Side-chain swaps in a minibinder for a Streptomyces protein

An arginine, with a long greasy stem and a positively charged tip, stands out among the alanines and leucines of this mostly helical binding site. It belongs to the target, a Streptomyces protein containing a dATP/dGTP diphosphohydrolase N-terminal domain, which is paired here with a 67-residue minibinder. Every structure and binding outcome below comes from computation, not from experiment.

The target sequence: MTHHEVTLLHDNWPKKKADHFAAPAADPPAGFTYSDRTWDHYPGVTGTREAPTLFHAITEVAAEVASRHGVLLNDAGIEKPAEWIDEETNQQTVAHLLLAAVHRAAYCGLTVDDLVGLLRSVEPAFPQAGPGSDRPFV

The starting binder: SDKEEFIDYLLQLLTVLANANPGPRGDAIADKFQSFLSRVFDEDIKLKKLKVVNRFGRIVDRYIVDN

Structure prediction before any mutation:
């Protein structure tokens, strides 16, 4: 278990009214602070989470906000993710891209089951379930 | 469109996963993504792999729709 710094935000697409984020603002995840100006422009939360990997930390916080408040924070702080392919950022990049894709899928009429089917088919490419996994997304 | 943006994010994810799993494993991952996209949009979607330079100056594979 390691403490991970996590930033999650909404990338302002589609535009949401400010009251959309009122619930996560009033009740952010433990150890997190809400700001409507994360990185100057974005509603979001920042904080730390103890987890086996950065991927677990990001996805657990995103899931907590979604389940508790019905709000999807769809951006994990990677600008132009494909331009940053290397070992050091792969977990954050994968988490970012999954959140972004899930967000857009809803607007394309795709279901969670559609996406789960794809993810299951490539499961070995993702980190192992369990503590201390150091297998990269190689 | 939302479809175009979804496909773009999905291909960026494929790019990350395939570069993290080079060789035949990466090719298999790409085939799964291609089959998925073709099925869910009911189209004959084909992907192709390009060599591009990332922000670190490294040559990496990138996947795009082959039109």
């Amino acid at each position: 278990m390691t403490h991970h710094e996590v930033t999650l935000l909404h990338d302002n697409w589609p535009k949401k009214k400010a009251d959309h984020f009122a619930a996560p603002a009033a009740d952010p995840p433990a150890g997190f602070t809400y700001s409507d100006r994360t990185w100057d422009h974005y509603p979001g939360v920042t904080g730390t989470r103890e987890a086996p990997t950065l991927f677990h930390a990001i996805t657990e916080v995103a899931a907590e906000v979604a389940s508790r408040h019905g709000v999807l924070l769809n951006d994990a702080g990677i600008e132009k993710p494909a331009e940053w392919i290397d070992e050091e950022t792969n977990q954050q990049t994968v988490a970012h891209l999954l959140l972004a894709a899930v967000h857009r899928a809803a607007y394309c009429g795709l279901t969670v089951d559609d996406l789960v089917g794809l993810l299951r088919s490539v499961e070995p490419a993702f980190p192992q379930a369990g503590p201390g996994s150091d297998r990269p997304f190689v | 469109s939302d479809k175009e943006e979804f496909i773009d994010y999905l291909l960026q994810l494929l790019t990350v996963l395939a570069n993290a799993n080079p060789g035949p494993r990466g090719d298999a991952i790409a085939d799964k993504f291609q089959s998925f996209l073709s099925r869910v949009f009911d189209e004959d979607i084909k992907l192709k792999k390009l060599k591009v330079v990332n922000r670190f100056g490294r040559i990496v594979d990138r996947y795009i729709v082959d039109n």

The binder's first helix runs past the target's R104, A101, L97 and I85, its second helix covers L118 and V122, and a loop meets E83 and W84. Each candidate is made from the reference, the best design so far, and compared with it. Swapped positions always belong to the binder.

What does L to F at position 10 do? The swap is predicted to diminish binding. Both side chains rest against the target's L118, so the larger ring finds no new partner, although binder I29 now reaches target F126. The contacts leave the loss unexplained; a rigid ring may simply fit less well than leucine. The starting design remains the reference.

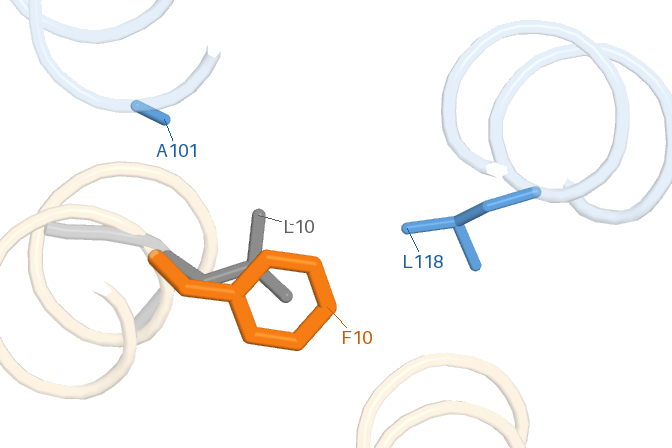
L to F at binder position 10 beside target A101 and L118, with the old side chain gray, the new one orange and target residues blue. These views use one predicted model apiece and draw its polar contacts as dashes; some don't hold up in repeat predictions, and the text doesn't count them.

How does D to N at position 2 fare? This candidate is predicted to boost binding. The aspartate lies against the target's W13 and Y107 and forms a salt bridge with R104. Asparagine, nearly the same shape, keeps that packing and hydrogen-bonds to R104 instead. A neutral amide is cheaper to strip of water than a carboxylate, which may suit a spot beside aromatic rings. N2 joins the reference.

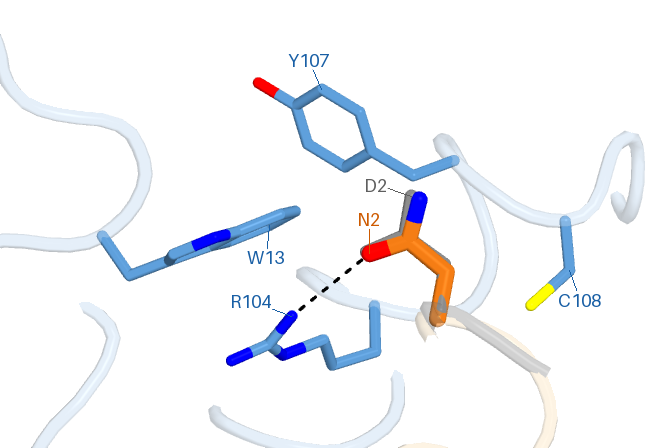
D to N at binder position 2, with target W13, R104, Y107 and C108.

What follows from T to S at position 15? A boost in binding is predicted. Threonine packs against the target's I85, whereas serine, a methyl group smaller, only grazes it. Meanwhile binder N19 and V60 come into contact with I85, and binder R62 with target A82. The smaller side chain plausibly lets its neighbors settle closer. S15 is carried forward.

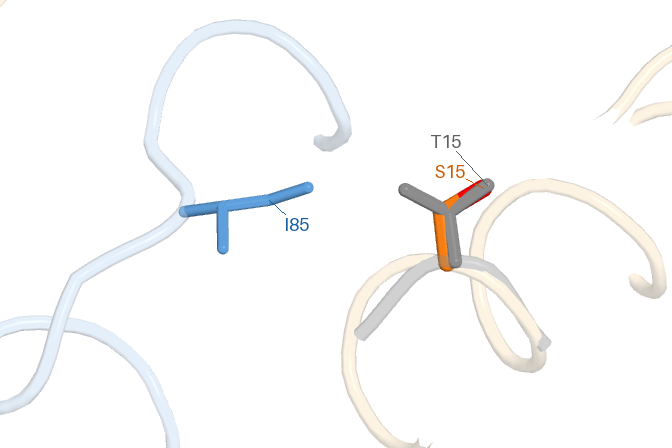
T to S at binder position 15, next to target I85.

What if L to R at position 17 comes with V to A at position 40? Together they are predicted to diminish binding sharply, and the reference stands. In the reference, L17 meets the target's F126 and V40 meets L110. The candidate has no reliable docked arrangement from which to read new contacts. Putting a charge against an aromatic patch and trimming a hydrophobic contact could each be costly, but their shares cannot be separated.

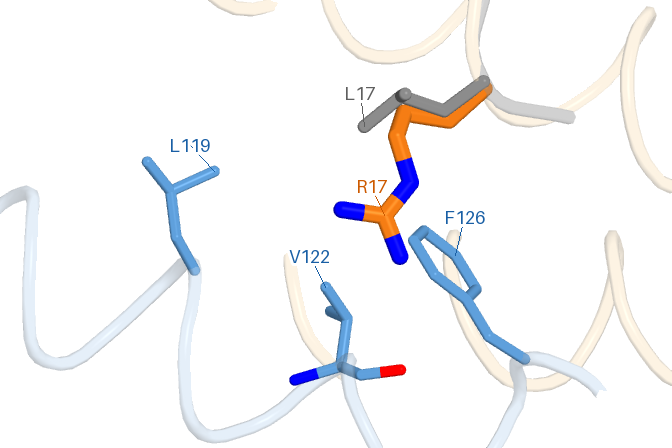
L to R at binder position 17, overlaid on the earlier design's pose, with target L119, V122 and F126.

And F to N at position 33 with V to F at position 40? Binding is predicted to diminish greatly, so neither swap is kept. Again the binder cannot be placed with confidence. F33 normally covers the target's L118 and V122, greasy side chains that a small polar amide would shield poorly. A ring at position 40 might also crowd target L110. Either change could be responsible.

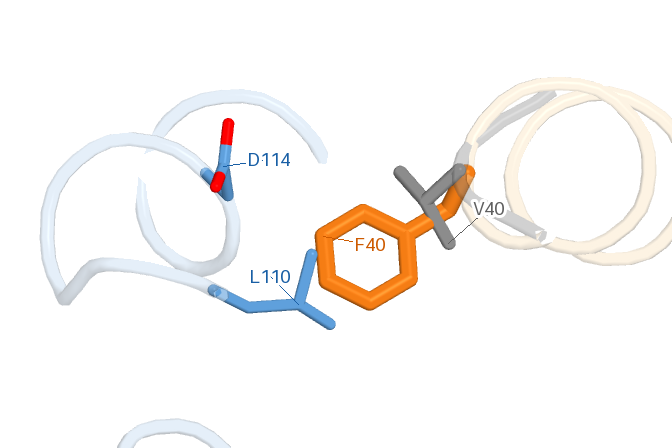
V to F at binder position 40, overlaid on the earlier design's pose, with target L110 and D114.

Where do F to M at position 6 and S to I at position 15 lead? The pair is predicted to diminish binding and is dropped. Methionine touches the same target residues as phenylalanine: A101, R104, A105, C108, L110 and L115. Isoleucine packs against target I85, but binder N19 leaves that residue and binder N54 loses its hydrogen bond to the I85 backbone. Binder L10 also parts from target L118. Crowding at position 15 would fit the earlier serine result, though the flexible methionine may contribute.

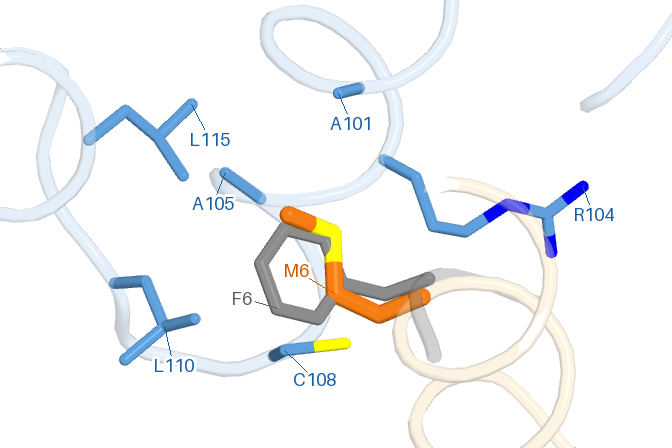
F to M at binder position 6, among target A101, R104, A105, C108, L110 and L115.

What about N to D at position 2 alongside S to L at position 15? The prediction is for strongly diminished binding, leaving the reference as it is. Aspartate restores the salt bridge to target R104 and stays on Y107, but loses target W13. Leucine presses on target I85, while binder N19 loses I85 and binder L13 loses target L97 and L98. The candidate undoes an earlier gain and adds bulk that may lever the first helix away.

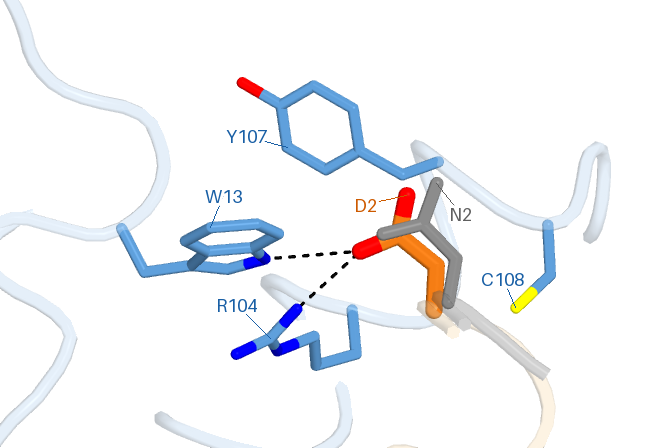
N to D at binder position 2, with target W13, R104, Y107 and C108.

How does the interface take N to E at position 54? This swap is predicted to diminish binding and is set aside. Asparagine, on a binder strand, hydrogen-bonds to the backbone of target I85. Glutamate gives up that bond and places a negative charge near target D86, making repulsion a likely cause. Farther away, binder R25 and I29 lose contacts with target A125, P127 and F126.

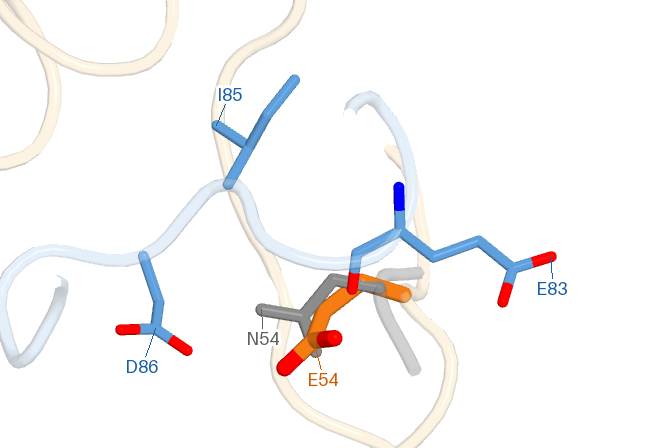
N to E at binder position 54, near target E83, I85 and D86.

What does N to I at position 54 do? Predicted binding is essentially unchanged, and N54 stays. Isoleucine cannot make the side-chain hydrogen bond either, but it packs against target E83 and D86. Binder R55 also loses its salt bridge to E83. The asparagine's bond thus appears replaceable, which points to charge as the trouble with glutamate.

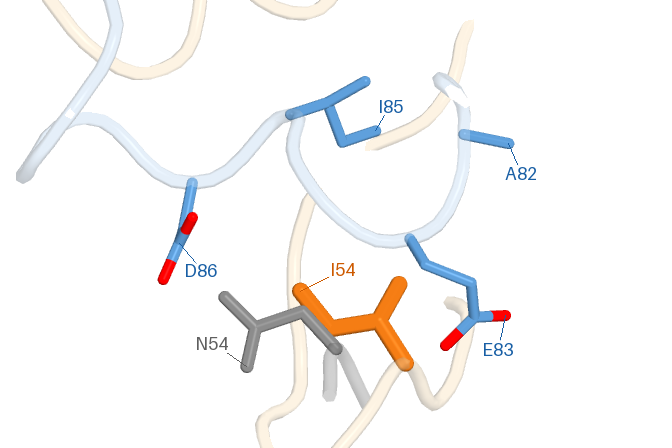
N to I at binder position 54, with target A82, E83, I85 and D86.

What happens with R to H at position 55? Binding is predicted to hold about level, so the reference keeps arginine. Histidine loses the salt bridge to target E83 but preserves the backbone-to-backbone hydrogen bond with it, along with packing on E83 and W84. The charge pair seems to add little here.

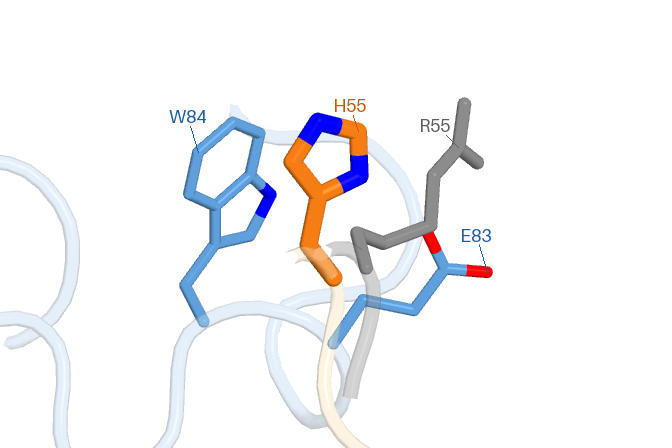
R to H at binder position 55, against target E83 and W84.

How does E to N at position 5 turn out? No real change in binding is predicted, and the swap is not retained. Both side chains lie against the target's R104, and binder N2 gains hydrogen bonds to the backbone of R104 and Y107. Glutamate forms no salt bridge with R104 in the reference, which may be why its charge is dispensable.

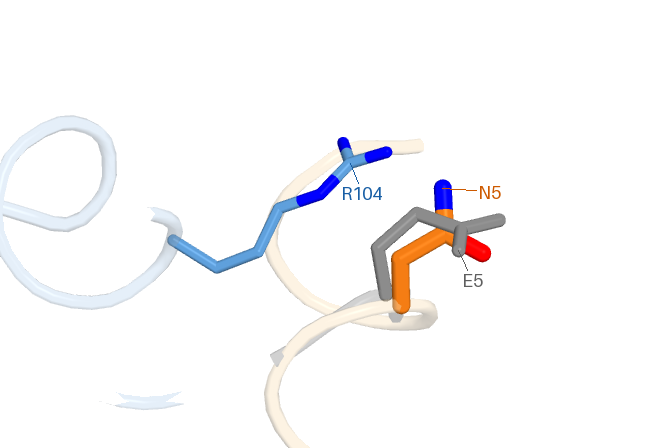
E to N at binder position 5, beside target R104.

What comes of V to F at position 16 plus N to D at position 54? This candidate is predicted to diminish binding and goes no further. Valine only brushes the nearby target residues, whereas phenylalanine packs on N90 and V94, but binder L13 loses target L98. Aspartate gives up the bond to the I85 backbone and hardly meets target E83, and binder R55 loses its backbone bond and packing with E83. An acid at position 54 is again suspect, although the ring cannot be cleared.

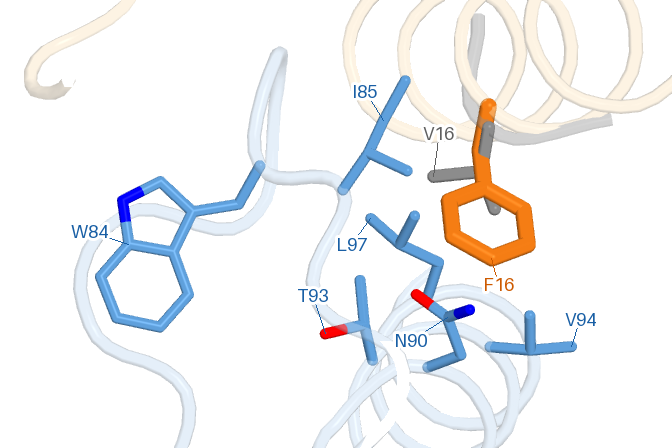
V to F at binder position 16, with target W84, I85, N90, T93, V94 and L97.

What is the effect of F to L at position 6 with N to E at position 19? Diminished binding is predicted, and the reference holds. Leucine keeps target A101, R104, A105 and C108 but falls short of L110 and L115. Glutamate retains only a glancing contact with target I85, where asparagine packed. Binder L10 and L13 also lose target L118 and L98. An underfilled pocket is one explanation; a new acid near the target's D86 and E87 is another.

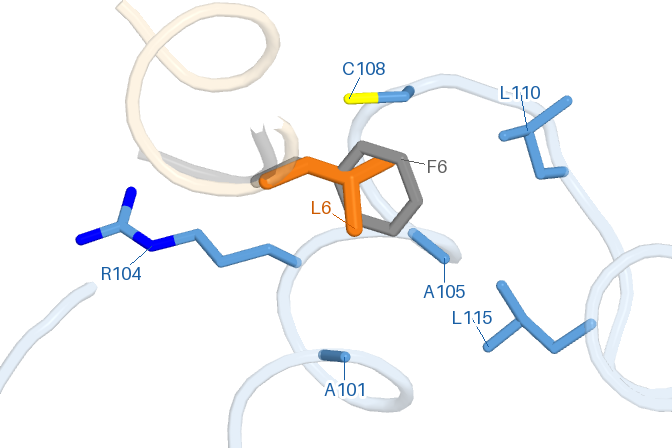
F to L at binder position 6, among target A101, R104, A105, C108, L110 and L115.

How do F to Y at position 6 and D to N at position 61 perform? They are predicted to diminish binding, and neither is adopted. Position 61 only skims target I85 with either side chain. Tyrosine keeps most of phenylalanine's partners but loses target L115. Binder F41 gains target L110, while L10 and L13 again lose target L118 and L98. A hydroxyl in a hydrophobic pocket is the likelier problem, though it is not tested alone.

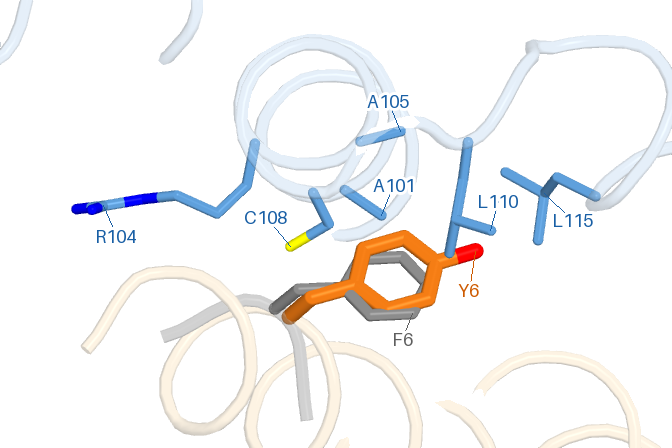
F to Y at binder position 6, among target A101, R104, A105, C108, L110 and L115.

What results from E to K at position 5 with L to I at position 13? The combination is predicted to boost binding and becomes the reference. Lysine lies along target R104 despite their like charges. Isoleucine keeps target L97 and L98 while letting go of V94. Binder N2 gains hydrogen bonds to the backbone of target R104 and Y107, and binder V16 reaches target T89, though a few contacts with I85 and S121 vanish. The same N2 bonds appear with asparagine at position 5 without benefit, so they are unlikely to be the whole explanation. Neither swap can take sole credit.

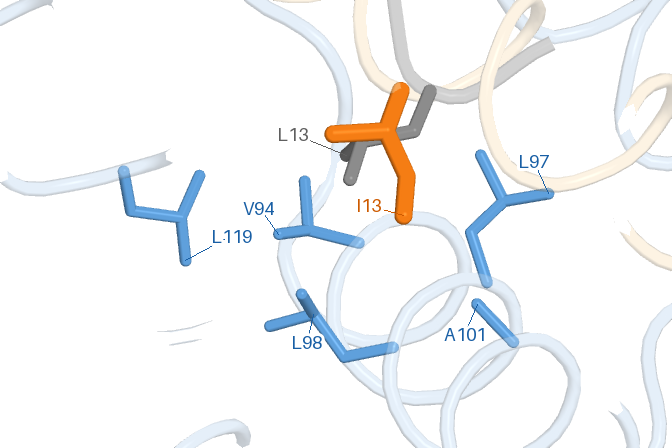
L to I at binder position 13, with target V94, L97, L98, A101 and L119.

What does K to H at position 32 bring? Predicted binding stays much the same, and lysine remains. Histidine keeps the contact with target V122 and adds packing and a hydrogen bond with S121. That bond may merely replace one to water, leaving little net gain.

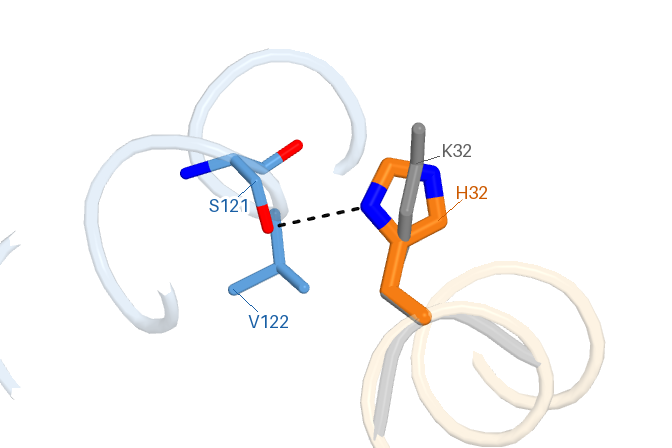
K to H at binder position 32, beside target S121 and V122.

What about N to E at position 19 together with F to E at position 36? Binding is predicted to diminish steeply, and both swaps are discarded. Position 19 is barely in contact with target I85 before or after. F36 covers target D114 and L118, whereas glutamate leaves D114 and lies on L118 and S121. At the start of the first helix, N2 loses its bonds to the target backbone and F6 loses target R104. Replacing a ring with a charge on a leucine, near an aspartate, is probably costly, but the acid at position 19 may share the blame.

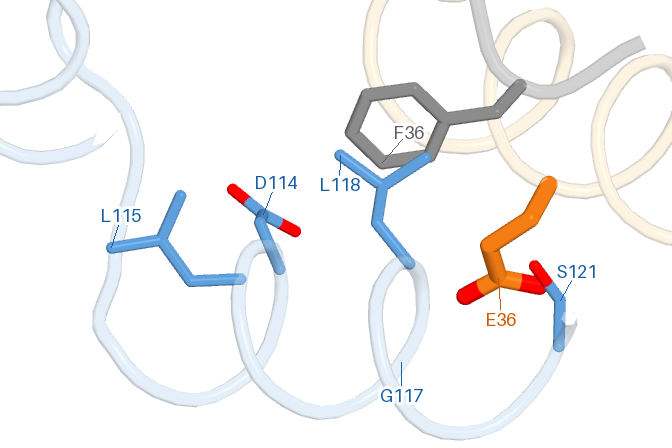
F to E at binder position 36, with target D114, L115, G117, L118 and S121.

The best design overall carries D to N at position 2, E to K at position 5, L to I at position 13 and T to S at position 15. It has a confidently modelled interface and is predicted to bind far better than the starting design.

The final binder: SNKEKFIDYLLQILSVLANANPGPRGDAIADKFQSFLSRVFDEDIKLKKLKVVNRFGRIVDRYIVDN

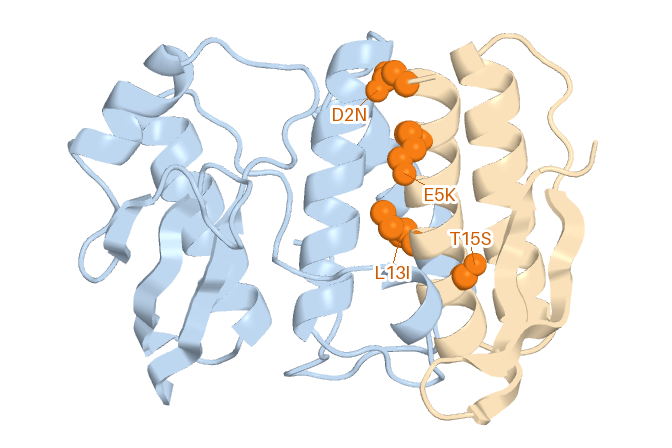
The final complex, with the target pale blue, the binder pale orange and the side chains that differ from the start as orange spheres.

The predictions favor a hydrophobic center for this target. Binder F6 fills the pocket from target A101 to L115, L10 meets L118, and I13 covers L97 and L98. Binder L17, F33, F36 and V40 extend the cover over target F126, V122, L118 and L110. Every candidate altering position 6, 17, 33, 36 or 40 fares worse, although always with a second swap, so the case for each residue is indirect.

Around that center, the predictions favor a neutral amide at binder position 2 beside target R104 and a small serine at position 15 beside target I85. Binder positions 5, 32 and 55 tolerate other polar side chains, and position 54 accepts asparagine or isoleucine. The changes to avoid are extra bulk at positions 10 and 15, polar or charged groups on the hydrophobic face, and acids facing the target's acidic stretch from E83 to E87.